# Substitutions in a minibinder directed at an Lrp/AsnC-type regulator

The starting design is a 66-residue minibinder for which modelling finds no reliable placement on its target. That target is a transcriptional regulatory protein from Actinomycetota, probably of the Lrp/AsnC family, and the sequence used may represent just one domain.

Target sequence: MQRLIETEVMQIVAVTDPIQLGFARQALIGIRATGDTTKLAQQLAAIPAIDYVVLTAGTFDVIAELVCKDDGDLLDLLNLEIRALPGVLSTETLVYLKLVKQQYNWGVK

Starting binder sequence: SPGVVGVFIEFEDENDPHYPEIRAYTNSLIREVRRRFRGEDIKIIANVKKLPSGEYEIVIRVFRIQ

Every structure and outcome described here reflects a computed view of the interface rather than a laboratory measurement.

## 1. Mutant E21I

In mutant E21I, predicted target binding is enhanced. The binder now takes a defined position, with Ile21, in its first helix, resting against target Leu21, Gly22 and Ala24. These residues offer a largely nonpolar surface, which probably suits a branched hydrocarbon better than a glutamate that must shed water to approach it. This mutant becomes the best design so far.

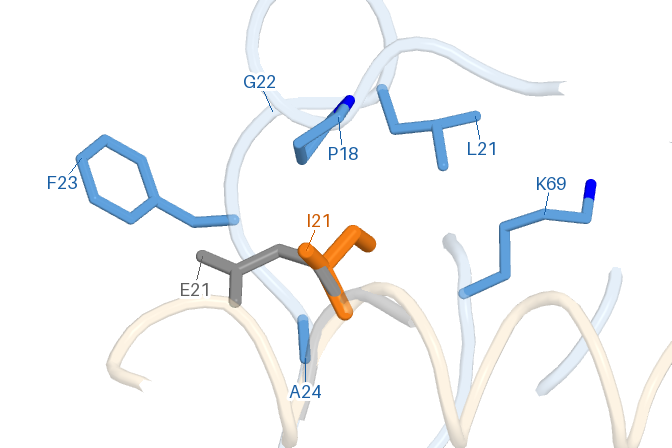
Binder substitution E21I, with the old side chain in gray, the new one in orange, and target Pro18, Leu21, Gly22, Phe23, Ala24 and Lys69 in blue. Dashes in these pictures mark polar contacts in a single prediction; a bond that most other predictions lack is treated as absent in the text.

## 2. Mutant I60V

The expectation from modelling is that I60V leaves binding essentially unchanged. Ile60, in the binder's third strand, makes a backbone hydrogen bond with target Ile12, and valine keeps it. Because the contact runs between main chains, a slightly shorter, equally strand-friendly side chain plausibly matters little. The substitution is not adopted here.

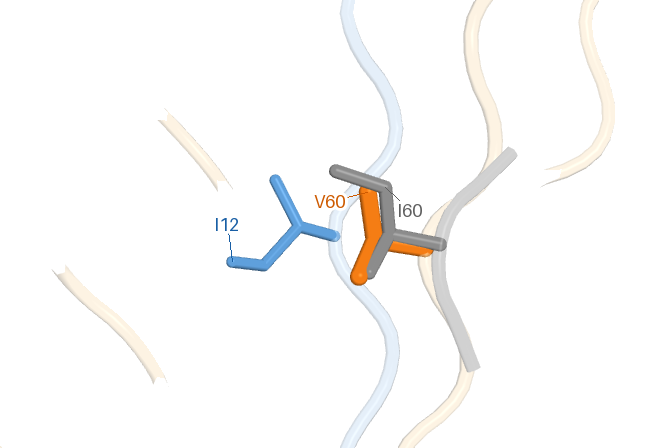
Binder substitution I60V beside target Ile12.

## 3. Mutant I21E, F63Y, Q66F

What is modelled in this case is I21E with F63Y and Q66F, and the combination appears to impair binding severely. Beforehand, binder Ile21 covers target Leu21, Gly22 and Ala24, while in the third strand Phe63 lies against target Thr7 and Glu8, and Gln66 pairs with the backbone of target Ile5. Afterwards, the binder cannot be placed with confidence. The return of Glu21 is the likeliest cause, since the starting design behaves similarly, but the other substitutions may contribute. All three are discarded.

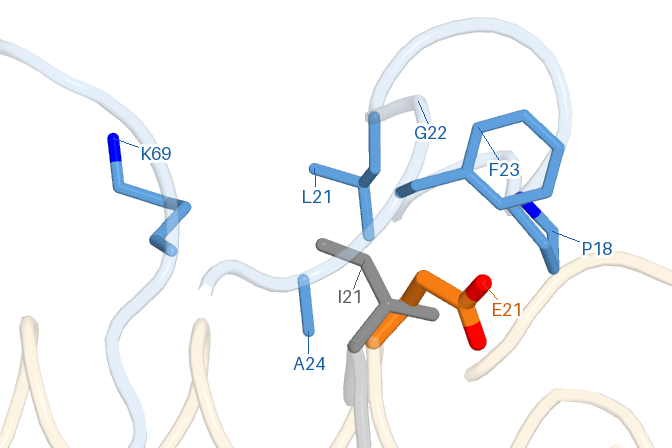
Binder substitution I21E with target Pro18, Leu21 to Ala24, and Lys69.

## 4. Mutant V7F

The binder is altered by V7F, and its predicted grip on the target stays much as it was. Val7, in the binder's first strand, touches target Pro48, as does the phenylalanine that replaces it. There seems to be room for the ring, but it reaches no new partner. The best design so far retains valine.

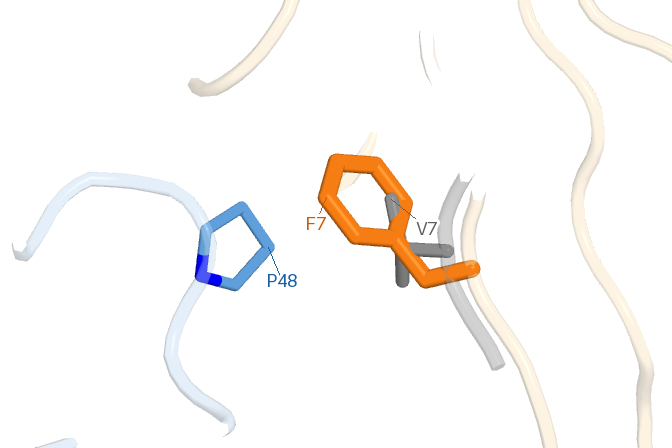
Binder substitution V7F beside target Pro48.

## 5. Mutant Y56I

Mutant Y56I is predicted to be about as good a binder as the best design so far. At this third-strand position, both residues hydrogen-bond through the backbone to target Thr16 and lean on target Pro18, so the aromatic ring appears dispensable. Elsewhere, binder His18 and Arg61 gain contact with target Ile19 and Gln11 respectively, while binder Ile21 and Glu55 part from target Gly22 and Asp17. The substitution is not kept.

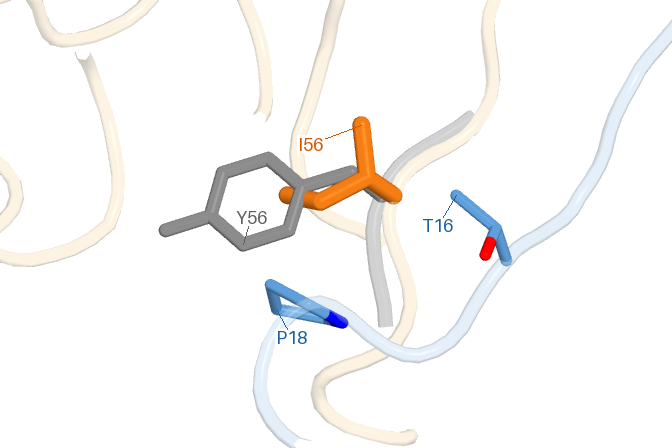
Binder substitution Y56I with target Thr16 and Pro18.

## 6. Mutant L51I

Mutant L51I shows roughly unchanged binding in the prediction. Leu51, in the binder's second strand, only grazes target Val15, and isoleucine does the same. Moving the branch point of so peripheral a side chain presumably changes little of the buried surface. Leucine stays.

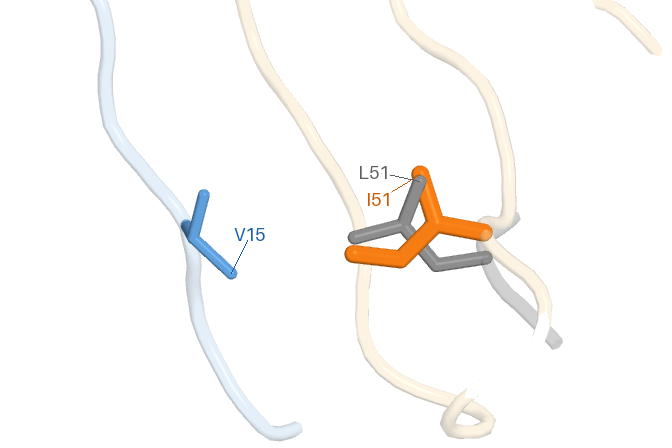
Binder substitution L51I beside target Val15.

## 7. Mutant H18L, N27A, F63Q

With H18L, N27A and F63Q together, predicted target binding is greatly diminished. In the best design so far, binder helix residues His18 and Asn27 meet target Pro18 and Pro48 respectively, and binder Phe63 meets target Thr7 and Glu8. The mutant has no dependable docked arrangement, so there are no new contacts to explain the loss, and this comparison cannot assign it to one substitution. None is carried forward.

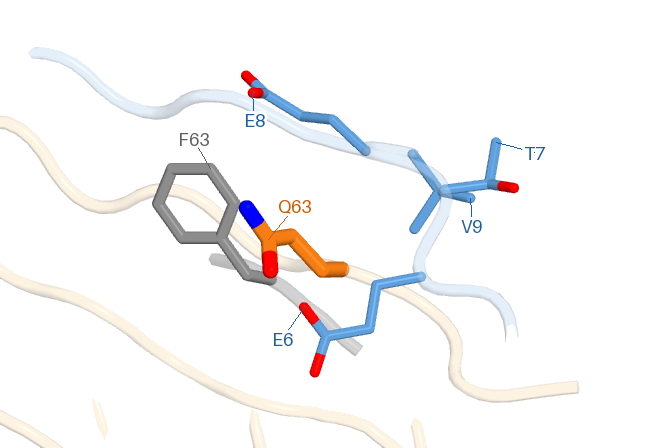
Binder substitution F63Q with target Glu6, Thr7, Glu8 and Val9.

## 8. Mutant L29F, E55F, I58Y

The expectation for L29F, E55F and I58Y is that together they leave binding about the same. In the binder helix, Phe29 settles against target Ala14, which leucine hardly reaches. In the third strand, Phe55 keeps glutamate's contacts with target Val15, Thr16 and Asp17. Binder Tyr58 preserves the backbone bond to target Ala14, adds packing against that residue and Thr16, and hydrogen-bonds to the latter.

However, binder Ile21, Ile22 and Val59 lose contact with target Gly22, Pro18 and Val13 respectively. The larger rings may simply trade contact in one place for contact in another, and they are not retained.

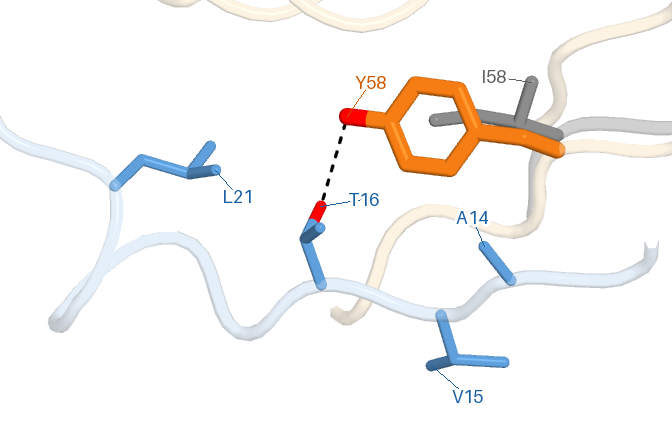
Binder substitution I58Y with target Ala14, Val15, Thr16 and Leu21.

## 9. Mutant E57Q, I58V, F63L

Modelled here are E57Q, I58V and F63L, which together appear to leave binding largely unaffected. All lie in the binder's third strand. Gln57 touches target Val13 as well as the Val15 that glutamate reaches, and Val58 maintains the backbone bond to target Ala14. Leu63 contacts target Glu6 and Glu8 in place of Thr7 and Glu8. Binder Tyr25 also gains contact with target Ala14. The strand seems tolerant of these side-chain changes, and the best design so far stands.

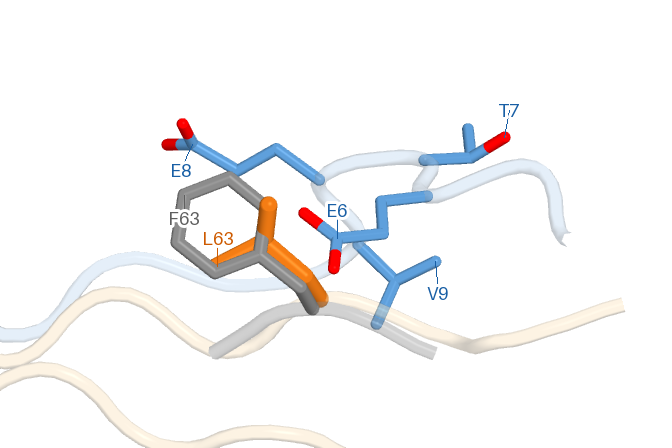
Binder substitution F63L with target Glu6 to Val9.

## 10. Mutant N27L

The binder is altered by N27L, and its predicted grip is thereby tightened considerably. Asn27, in the binder helix, touches target Pro48, whereas leucine covers both Pro48 and Ala49. Binder Arg34 also comes to rest against that proline. The side chains of this target loop offer an amide no hydrogen-bonding partner, so a nonpolar, helix-favoring leucine is probably the better match. The mutant, carrying E21I and N27L, becomes the best design so far.

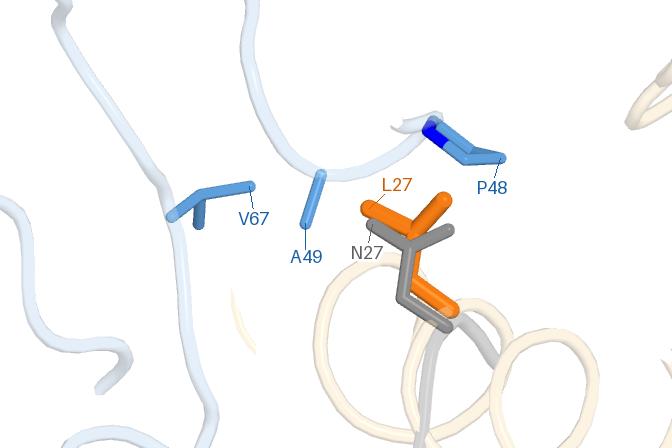
Binder substitution N27L with target Pro48, Ala49 and Val67.

## 11. Mutant R34I

Mutant R34I is predicted to be a far worse binder than the best design so far. Arg34, in the binder helix, lies against target Pro48 and forms a salt bridge with target Glu81. Isoleucine, shorter and uncharged, loses the bridge and scarcely reaches the proline. A new contact between binder Lys43 and target Glu6 does not compensate. The position apparently needs reach, positive charge or both, and arginine is kept.

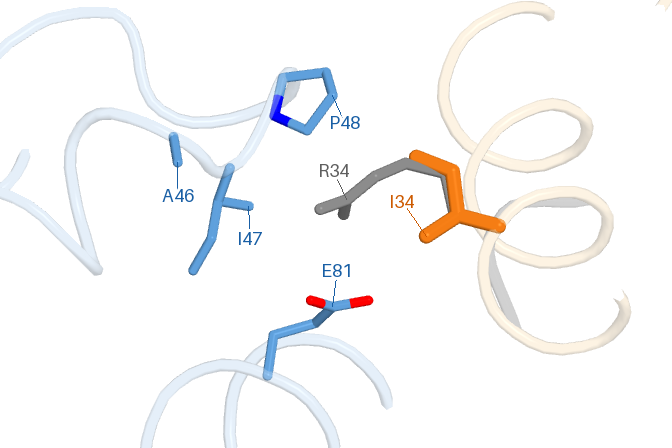
Binder substitution R34I with target Ala46, Ile47, Pro48 and Glu81.

## 12. Mutant V7Q, L51G, I58V

The mutant combining V7Q, L51G and I58V shows reduced predicted binding. Binder Gln7 still touches target Pro48 and Val58 still pairs with target Ala14, but Gly51 gives up leucine's faint contact with target Val15. The salt bridge from binder Arg34 to target Glu81 disappears, as do the contacts of binder Leu27 and Glu55 with target Ala49 and Thr16. Binder Tyr25 and Glu57 gain contact with target Ala14 and Val13.

Glycine may loosen the second strand, or glutamine may be too polar beside the proline, but neither effect is isolated. The set is rejected.

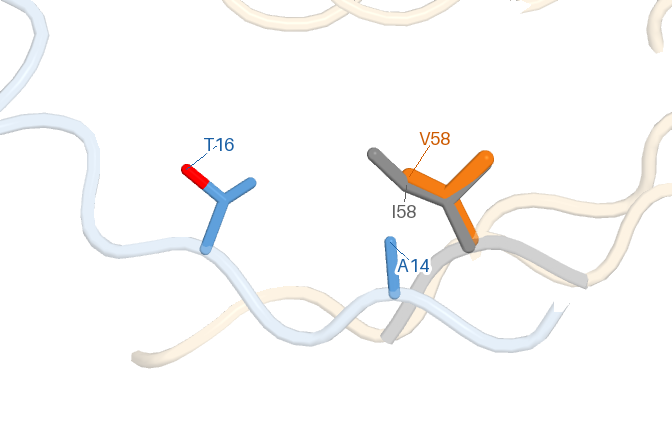
Binder substitution I58V with target Ala14 and Thr16.

## 13. Mutant A24G

In mutant A24G, computed target binding is sharply diminished. Ala24, in the binder helix, fits against target Cys68 and Lys69, while glycine merely brushes these and target Val67 and Asp73. Binder Ile21 and Arg31 also lose their packing against target Lys69 and Glu81, although binder Arg23 gains a hydrogen bond to the backbone of target Pro48. Removing the methyl group probably costs both a close fit and some helix stability. Alanine remains.

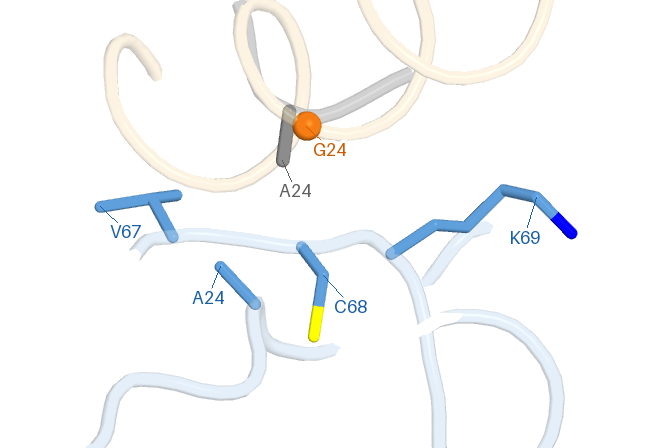
Binder substitution A24G with target Ala24, Val67, Cys68 and Lys69.

## 14. Mutant F37L

The expectation from modelling is that F37L weakens binding. Phe37, further along the binder helix, covers target Val9 and Met10, but leucine makes only glancing contact with the methionine. Binder Arg35 gains contact with target Leu80, and binder Glu32 no longer sits near the like-charged target Asp76, yet these changes seemingly cannot replace the ring's broad nonpolar surface. Phenylalanine is retained.

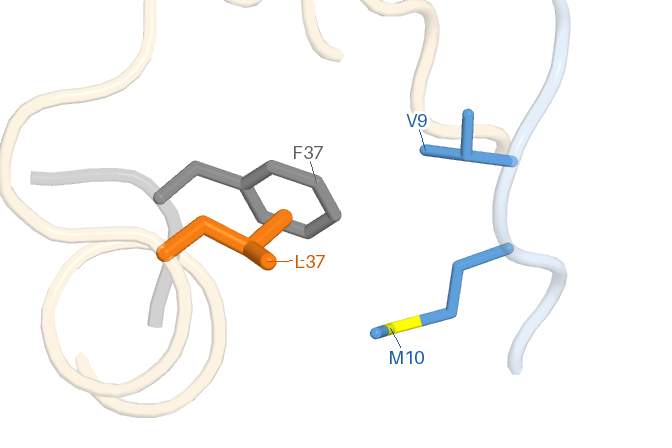
Binder substitution F37L with target Val9 and Met10.

## 15. Mutant F63Q

What is modelled here is F63Q alone, and it appears to leave binding about where it was. Binder Gln63 keeps phenylalanine's contacts with target Thr7 and Glu8 and adds Glu6, suggesting that this polar stretch has no need of an aromatic partner. The loss in mutant 7 therefore more likely involves H18L or N27A, although the background sequence differs. The substitution is not adopted.

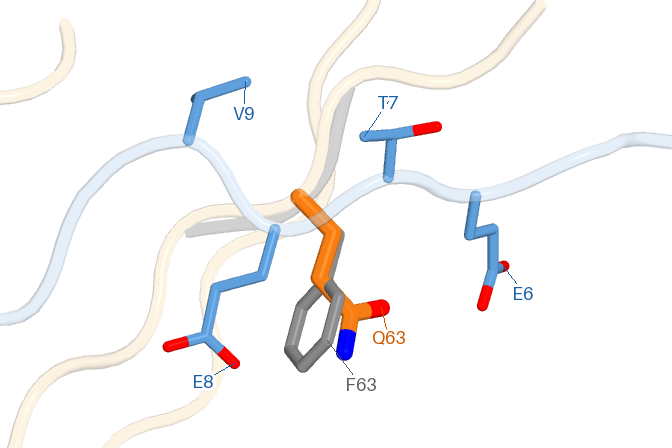
Binder substitution F63Q alongside target Glu6 to Val9.

## 16. Mutant V7F, I58V, I60V

The binder is altered by V7F, I58V and I60V, and its predicted grip is tightened. The substituted residues keep their partners: Phe7 touches target Pro48, while Val58 and Val60 bond to the backbone of target Ala14 and Ile12. The gains arise in the binder helix, where Tyr25 reaches target Ala14, Ile30 meets target Pro48, and Arg31 hydrogen-bonds to that proline's backbone. Binder Glu32 is no longer close to target Asp76, and binder Glu57 loses contact with target Val15.

Repacking of the strands may let the helix sit more favorably. No single substitution can be credited, since V7F and I60V are each neutral on the earlier background and I58V is never tested alone. All three are carried forward.

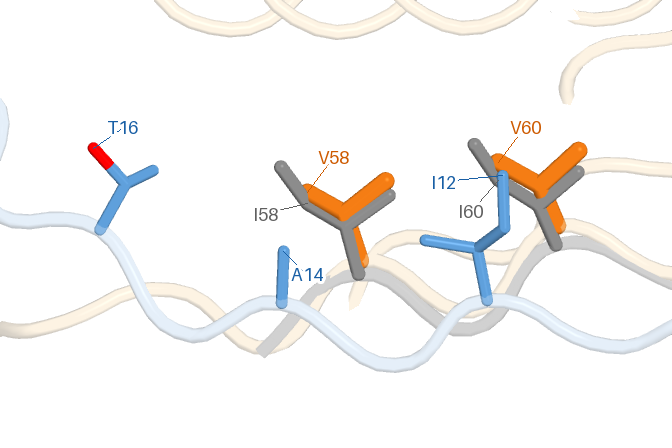
Binder substitutions I58V and I60V with target Ile12, Ala14 and Thr16.

## The final design and what the target favors

The best design overall carries V7F, E21I, N27L, I58V and I60V. Its interface is modelled with confidence, and it is predicted to bind far better than the starting design.

Final binder sequence: SPGVVGFFIEFEDENDPHYPIIRAYTLSLIREVRRRFRGEDIKIIANVKKLPSGEYEVVVRVFRIQ

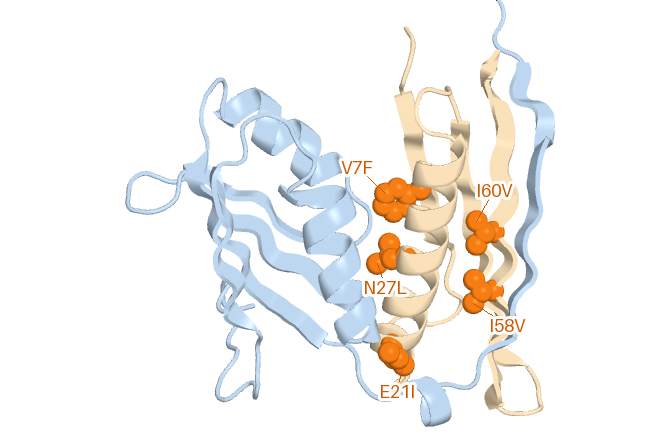
The final complex, with the target in pale blue, the binder in pale orange, and side chains that differ from the start as orange spheres.

The predictions favor a binder that combines strand pairing with a closely fitted helix. The even-numbered binder residues from 56 to 66 hydrogen-bond to the target backbone between Ile5 and Thr16. Side chains along this strand are fairly permissive, notably at binder positions 56 and 63, and added aromatic bulk shows no net benefit in the combinations tried. Valines at 58 and 60 are favored in company with Phe7.

The binder helix is more selective. The predictions favor aliphatic side chains at position 21, against target Leu21 to Ala24, and at position 27, against target Pro48 and Ala49. They also favor alanine at 24 beside target Cys68 and Lys69, a long, positive arginine at 34 to reach target Glu81, and phenylalanine at 37 over target Val9 and Met10. The choices to avoid in the binder, on this computed evidence, are glutamate at 21, glycine at 24, asparagine at 27, and smaller aliphatic replacements for Arg34 or Phe37.